A tryptophan on one of the target's helices lay against an isoleucine and a phenylalanine of the starting binder, in a site that mixed greasy side chains with charged ones. The target was a bacterial PadR family transcriptional regulator, and the binder was a nanobody, numbered here sequentially along its chain. Every structure and binding effect described came from computer prediction, not from the bench.

Target sequence: MSLEFILLGLLRRPASGYDLKKFFDEGIGYFWAAELSQIYPTLKRLEKRGWVRSRAAASKRGSGRRVYVTTPAGRRALREWLRGEPQFGDERFAYLAQVYFMDELKDLRQTIRFFGRMRDHFATKLDALRMLDRRWAEADPRYPDDLPTSELHLQLTLRKGLLSLEAHVLWCDEAIRRMGARLPGAKPRRPQPKRAS

Starting binder: DVQLVESGGGLVQPGGSLRLSCAASESTAYVIFMAWYRQGPGEQRELVAVISLFGSTYYADSVKGRFTISRDNAKNMVYLLMSNLRPEDTAVYYCNRGTIDPWGQGTQVTVSS

Computed backbone of the complex, before any changes:
């Protein structure tokens, strides 16, 4: 459902399926992932509806490519979607389910190592977004507070990604510290006043 | 993965014009901004112009009103149209997606009477 409208937005400028894959991987991957196996069938449906049109185009590298662009009808559909209520998907986080049931292993050190792996994953993605944030700030003195409104909307999604990934890393660090304090031989925290009951 | 090749430089008289081209080996339609930089003799590389994903532009004060950045995503090209050139515009000009890509060889612009 949402992939259709994301493609309509991206195809306001002509692009091939390969360009769209690159955009998902390099551009908006921090909030939406898509594979070619999802992209091409979606493009086919959009073309059948008359929301996207395509033509064959020669490529300097490899065989010919189809270039797609959103039609006026597709743009009207996009605007209708944007006027609707915020679309909250069903959030499914397999790694949270793994954490939820991790006591089945009866070994807190395994949970600590699992959080270490999650932390590394989130930190890598955070570094990538921070690099983009810095480069934009260095390249455009208007960044971020004086950006034109078109760039403002893009920057708002980048800002959300930064805050989210920062929170994920902090969560991992906090969890590792709390679990580490529970390991046999861990040094006690400073004494705290006994709670009144 | 993306190779950027600058061209269009040359020798020109003060007040003249040149159009620089930046050809990308692959699409850069996903890239949030493209920029032109320049490096004069014995100087640090400096930002000249920026064009964003949505076409918004920024120019250094030294070139504002004389230079125009544009791009053609269908051709994977970024351009810098330079007008009313001055001797102080003499430099090697580079295009880049910020500072992460390896710098290309650039294209020499020489403004000399």

That tryptophan was the target's Trp136. Each variant was made from the best binder so far, the working design, and compared with it.

Changing tyrosine 30 to phenylalanine, in CDR1, likely made the nanobody a tighter binder. Tyr30 had rested on the target's Lys22, Phe23 and Glu26. Without its hydroxyl, the ring kept Phe23 but shifted to Leu10, Ala15, Asp19 and Leu20, a greasier setting that plausibly suited it. This became the working design.

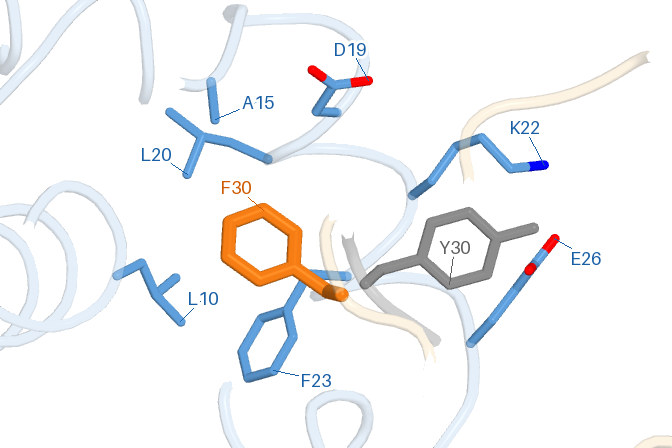
Tyrosine 30 (old, gray) to phenylalanine (new, orange), with target residues including Leu10, Leu20 and Phe23 in blue. Only one of the repeated predictions is pictured each time, with dashes for its possible hydrogen bonds; the discussion ignores those that don't recur across predictions.

For this binder, serine 27 to isoleucine in CDR1 with aspartate 101 to tryptophan in CDR3 was predicted to hinder binding severely. Ser27 had hydrogen-bonded to the target's Asp19 and lain against Tyr18 and Lys22, while Asp101 grazed Arg135. Isoleucine could not make that hydrogen bond, but the variant could not be placed reliably, so the cause stayed open. The pair was dropped.

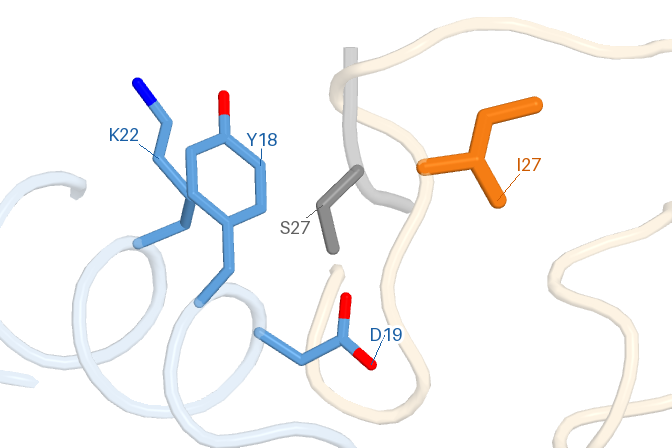
Serine 27 to isoleucine, with the target's Tyr18, Asp19 and Lys22.

Compared with the working design, the binder carrying alanine 29 to valine in CDR1 and leucine 53 to isoleucine in CDR2 showed a predicted gain in affinity. Val29 sat on the target's Asp19, as alanine had. Ile53 only brushed Arg13 and Leu154, losing leucine's backbone hydrogen bond to Arg13, while the binder's Leu47 reached Ala139 and its Asn96 bonded to Arg135. These shifts did not single out a cause. Both substitutions were kept.

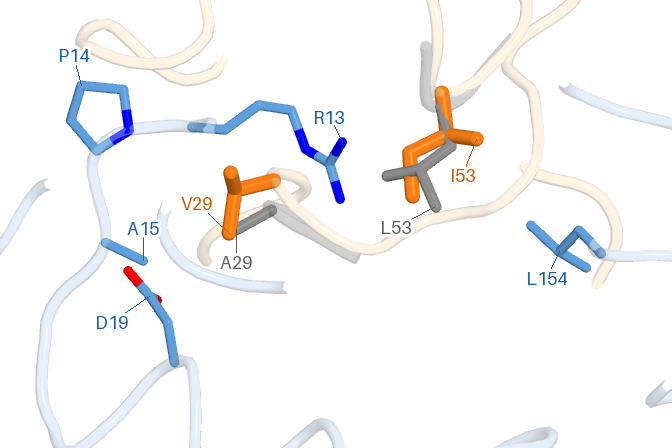
Alanine 29 to valine and leucine 53 to isoleucine, with the target's Arg13, Asp19 and Leu154.

When glycine 55 to aspartate was modeled in CDR2, the complex was about as stable as before. Glycine had made no lasting contact, and aspartate formed a salt bridge with the target's Arg13. Such bridges often barely repay the cost of stripping water from their charges, which may have applied here. Gly55 stayed.

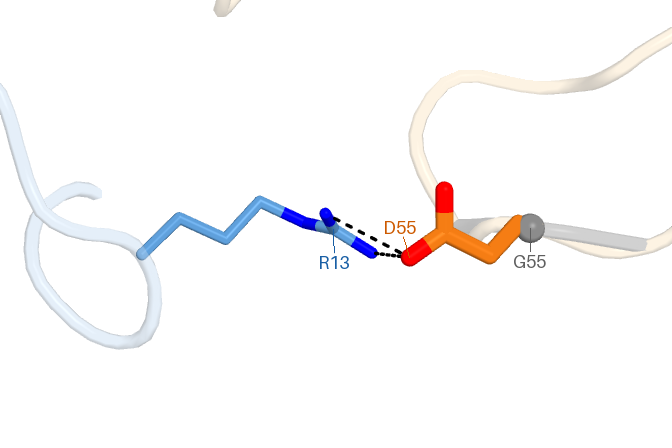
Glycine 55 to aspartate, with the target's Arg13.

I read phenylalanine 30 back to tyrosine with phenylalanine 33 to alanine, both in CDR1, as a predicted gain for binding. Tyr30 returned to the target's Lys22, Phe23 and Glu26. Phe33 had covered Arg135, Trp136 and Ala139, whereas alanine scarcely reached the latter two. The binder's Val29 and Ile53 now met Phe23, and Val50 met Asp140, although the new Leu47 and Asn96 contacts vanished. Removing a bulky ring may have let the binder settle differently, but neither substitution was tested alone in this background. Both were carried forward.

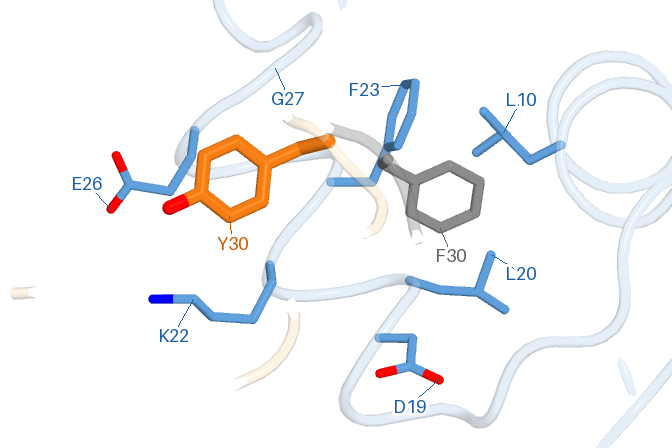
Phenylalanine 30 to tyrosine, with target residues including Lys22, Phe23 and Glu26.

Predicted binding was stronger after alanine 35 to proline in CDR1 and isoleucine 100 to serine in CDR3. Proline pressed on the target's Ala139, which alanine had hardly reached. Ser100 gave up isoleucine's packing against Met131, Arg134 and Arg135, kept the backbone hydrogen bond to Glu138, and added one from its hydroxyl, a natural partner for a carboxylate. The binder's Tyr37 also bonded to the backbone of Glu138. Either substitution could have helped, and both joined the working design.

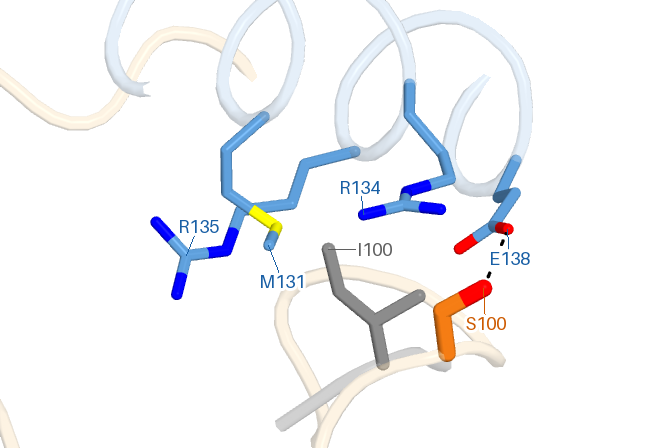
Isoleucine 100 to serine, with the target's Met131, Arg134, Arg135 and Glu138.

Trimming isoleucine 53 to alanine likely made the nanobody a looser binder. Isoleucine had leaned on the target's Phe23, while alanine merely skimmed Arg13. A methyl group was probably too short to supply useful packing from this part of CDR2, and Ile53 was retained.

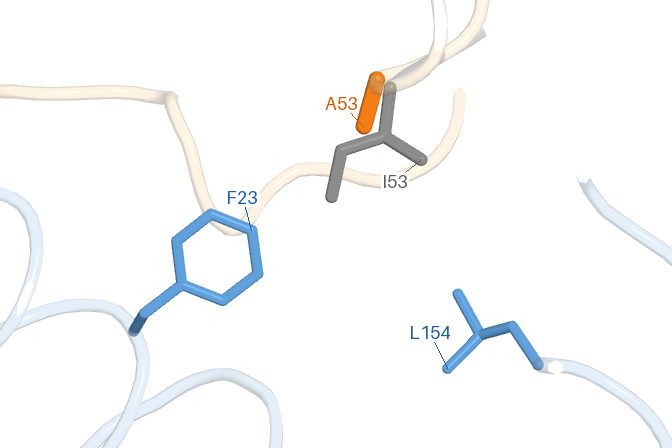
Isoleucine 53 to alanine, with the target's Phe23 and Leu154.

Valine 29 to tyrosine was predicted to help binding. Valine had touched only the target's Asp19 and Phe23. Tyrosine extended that packing to Arg13, Ala15 and Leu20, hydrogen-bonded to the backbone of Leu10, and bonded to Arg13 through both side chain and backbone. It seemed to fill much the same pocket that Phe30 had visited, with a hydroxyl to satisfy the polar groups there. The binder's Ser27 gained packing on Tyr18 and Lys22, and Ile53 moved from Phe23 to Arg13. This became the working design.

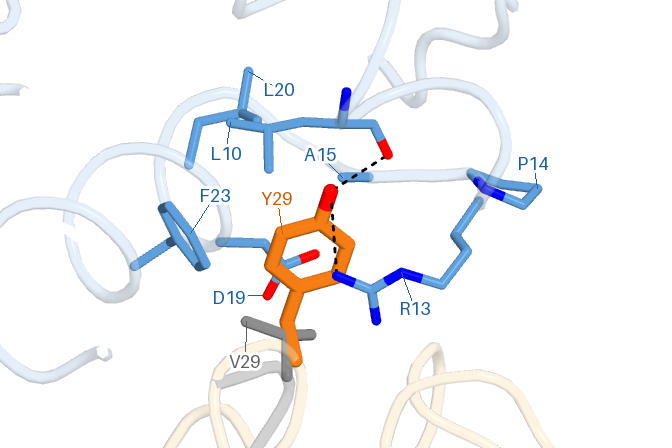
Valine 29 to tyrosine, with target residues including Leu10, Arg13, Asp19, Leu20 and Phe23.

The binder carrying serine 27 to threonine showed essentially no change in predicted affinity. Threonine preserved the hydrogen bond to the target's Asp19 and the packing against Tyr18 and Lys22, so either small hydroxyl side chain apparently served. Ser27 stayed.

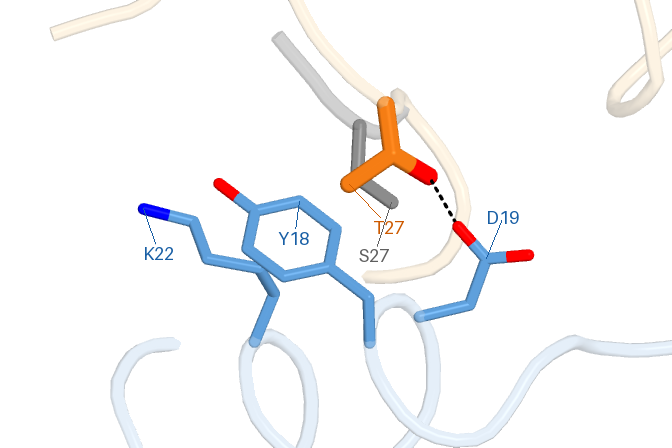
Serine 27 to threonine, with the target's Tyr18, Asp19 and Lys22.

Modeling tyrosine 29 to tryptophan with isoleucine 53 to glutamate greatly destabilized the complex. Tryptophan still lay in the pocket but made none of tyrosine's hydrogen bonds and no longer reached the target's Leu20. Glu53 kept a backbone bond to Arg13, lost isoleucine's packing there, and formed no salt bridge. The binder's Ser27 also lost its packing, and its Asp1 lost a salt bridge to Arg135. The blame could not be divided, and neither substitution was kept.

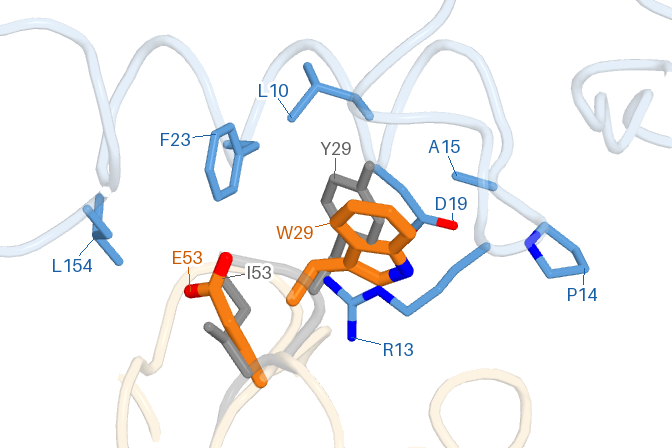
Tyrosine 29 to tryptophan and isoleucine 53 to glutamate, with target residues including Leu10, Arg13 and Phe23.

I took serine 27 to glycine with tyrosine 29 to threonine as a predicted loss for binding. Glycine had no hydroxyl for the target's Asp19 and only grazed Lys22. Threonine left the pocket, making just a faint contact with Glu26. With both side chains shortened, CDR1 probably lost much of its hold, and the pair was set aside.

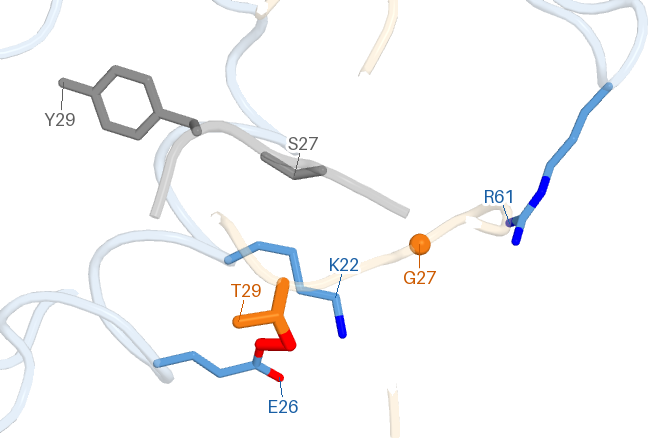
Serine 27 to glycine and tyrosine 29 to threonine, with the old binder laid onto the new pose and the target's Lys22, Glu26 and Arg61.

Computed binding was weaker after serine 27 to tyrosine. The ring touched the target's Lys22 but lost serine's contacts with Tyr18 and Asp19. The binder's Tyr29 also lost its backbone bond to Arg13 and its packing on Ala15, suggesting that bulk at position 27 disturbed the neighboring loop. Serine was retained.

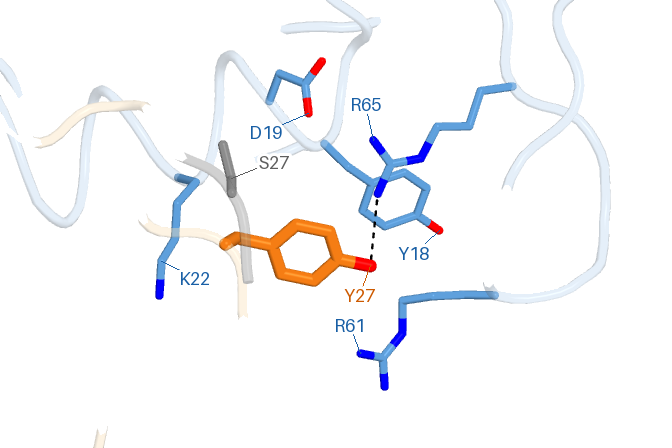
Serine 27 to tyrosine, with target residues including Tyr18, Asp19 and Lys22.

Changing tyrosine 29 to lysine likely loosened binding. Lysine formed a salt bridge with the target's Asp19 but gave up the ring's packing and hydrogen bonds, and the binder's Ser27 lost its own bond to Asp19. Charge pairing seemed a poor exchange for a filled pocket, and Tyr29 stayed.

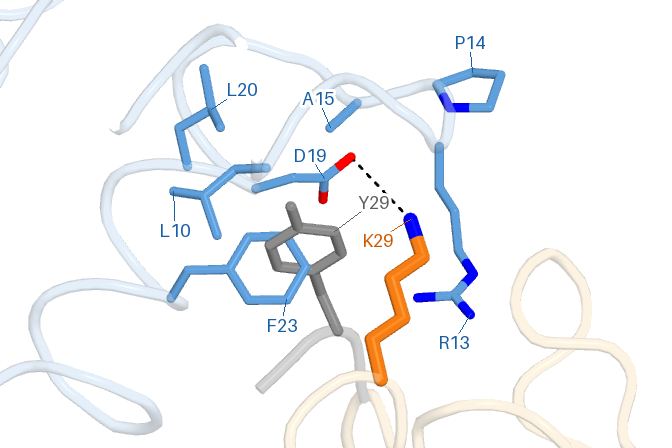
Tyrosine 29 to lysine, with target residues including Leu10, Arg13, Asp19 and Phe23.

Threonine 57 to isoleucine in CDR2 with threonine 99 to arginine in CDR3 was about binding-neutral in the prediction. Both positions kept their backbone hydrogen bonds, to the target's Arg142 and Glu138 respectively, which may explain the tolerance. Arg99 lost threonine's side-chain bond to Glu138 without forming a salt bridge, and the binder's Ser56 picked up Pro148. The working design was unchanged.

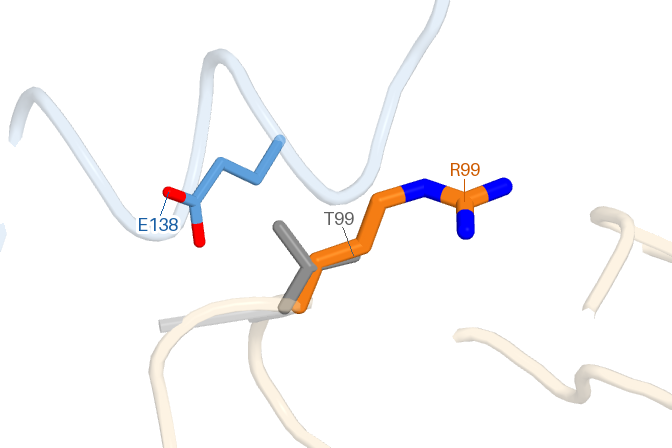
Threonine 99 to arginine, with the target's Glu138.

The binder carrying tyrosine 30 to threonine and proline 35 to valine showed about the same predicted affinity as the working design. Thr30 still met the target's Lys22 and Phe23, though no longer Glu26 or Gly27, and valine covered Ala139 as proline had. The binder's Asp1 lost its bridge to Arg135, and Ser27 traded packing for a backbone bond to Lys22. Neither the ring at 30 nor the proline appeared essential, but the pair was not adopted.

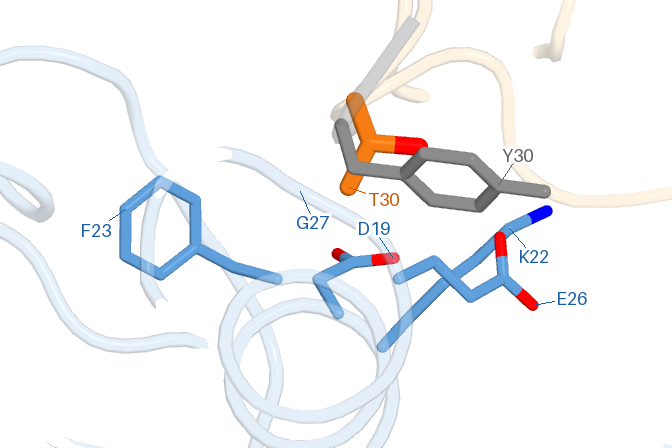
Tyrosine 30 to threonine, with target residues including Lys22, Phe23 and Glu26.

When tyrosine 30 to glutamate and serine 100 to glycine were modeled together, the complex was destabilized. Glu30 kept most of tyrosine's packing and bridged to the target's Lys22, but brought its negative charge close to the target's Glu26. Gly100 lost the hydrogen bonds to Glu138 and only brushed Arg135. Repulsion, lost bonds or both could have been responsible, and the pair was dropped.

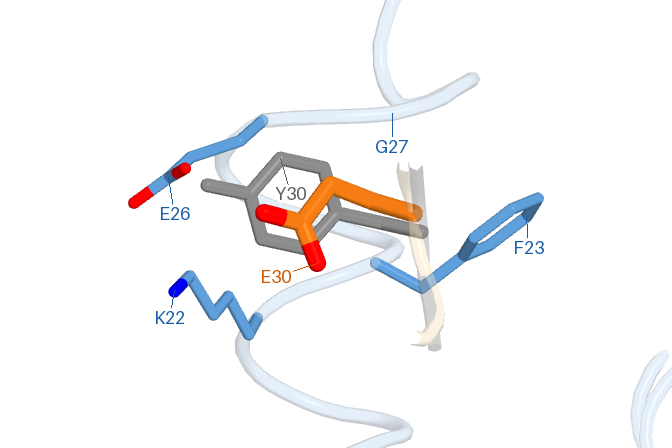
Tyrosine 30 to glutamate, with the target's Lys22, Phe23, Glu26 and Gly27.

The best design overall was the one formed when valine 29 became tyrosine. It differed from the start by Tyr29, Ala33, Pro35, Ile53 and Ser100, and was predicted to bind far better, with a confidently modeled interface.

Final binder: DVQLVESGGGLVQPGGSLRLSCAASESTYYVIAMPWYRQGPGEQRELVAVISIFGSTYYADSVKGRFTISRDNAKNMVYLLMSNLRPEDTAVYYCNRGTSDPWGQGTQVTVSS

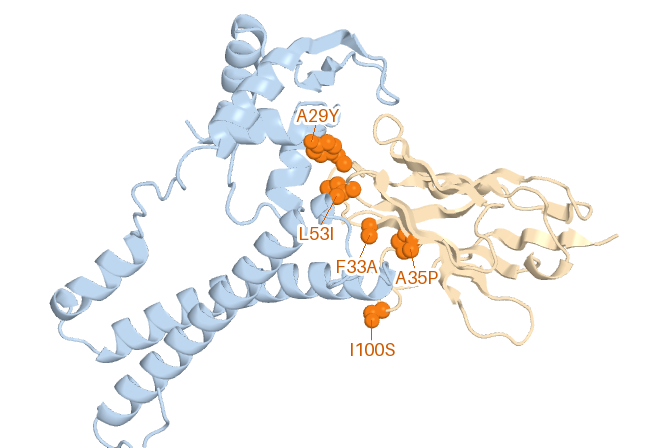
The whole final complex, with the target in pale blue, the binder in pale orange and side chains that differ from the start as orange spheres.

On one side of the site, the predictions favored a tyrosine at binder position 29, packing and hydrogen-bonding among the target's Leu10, Arg13, Ala15, Asp19, Leu20 and Phe23. They favored a small hydroxyl side chain at 27 for Asp19 and a branched hydrophobic one at 53, while position 30 accepted several uncharged side chains against Phe23.

On the other side, they favored a combination of alanine at 33, proline or valine at 35 against the target's Ala139, and serine at 100 for Glu138, though none was tested singly. The binder's Ile32 on Trp136, Phe54 on Leu154 and Ser52 on Glu151 also supported the modeled interface but were never varied. The predictions argued against bulk at 27, trimming 53 and replacing Tyr29, and less clearly against an acid at 30 or 53. Above all, a new salt bridge did not improve predicted binding at 29, 30 or 55, whereas close packing joined to hydrogen bonds did.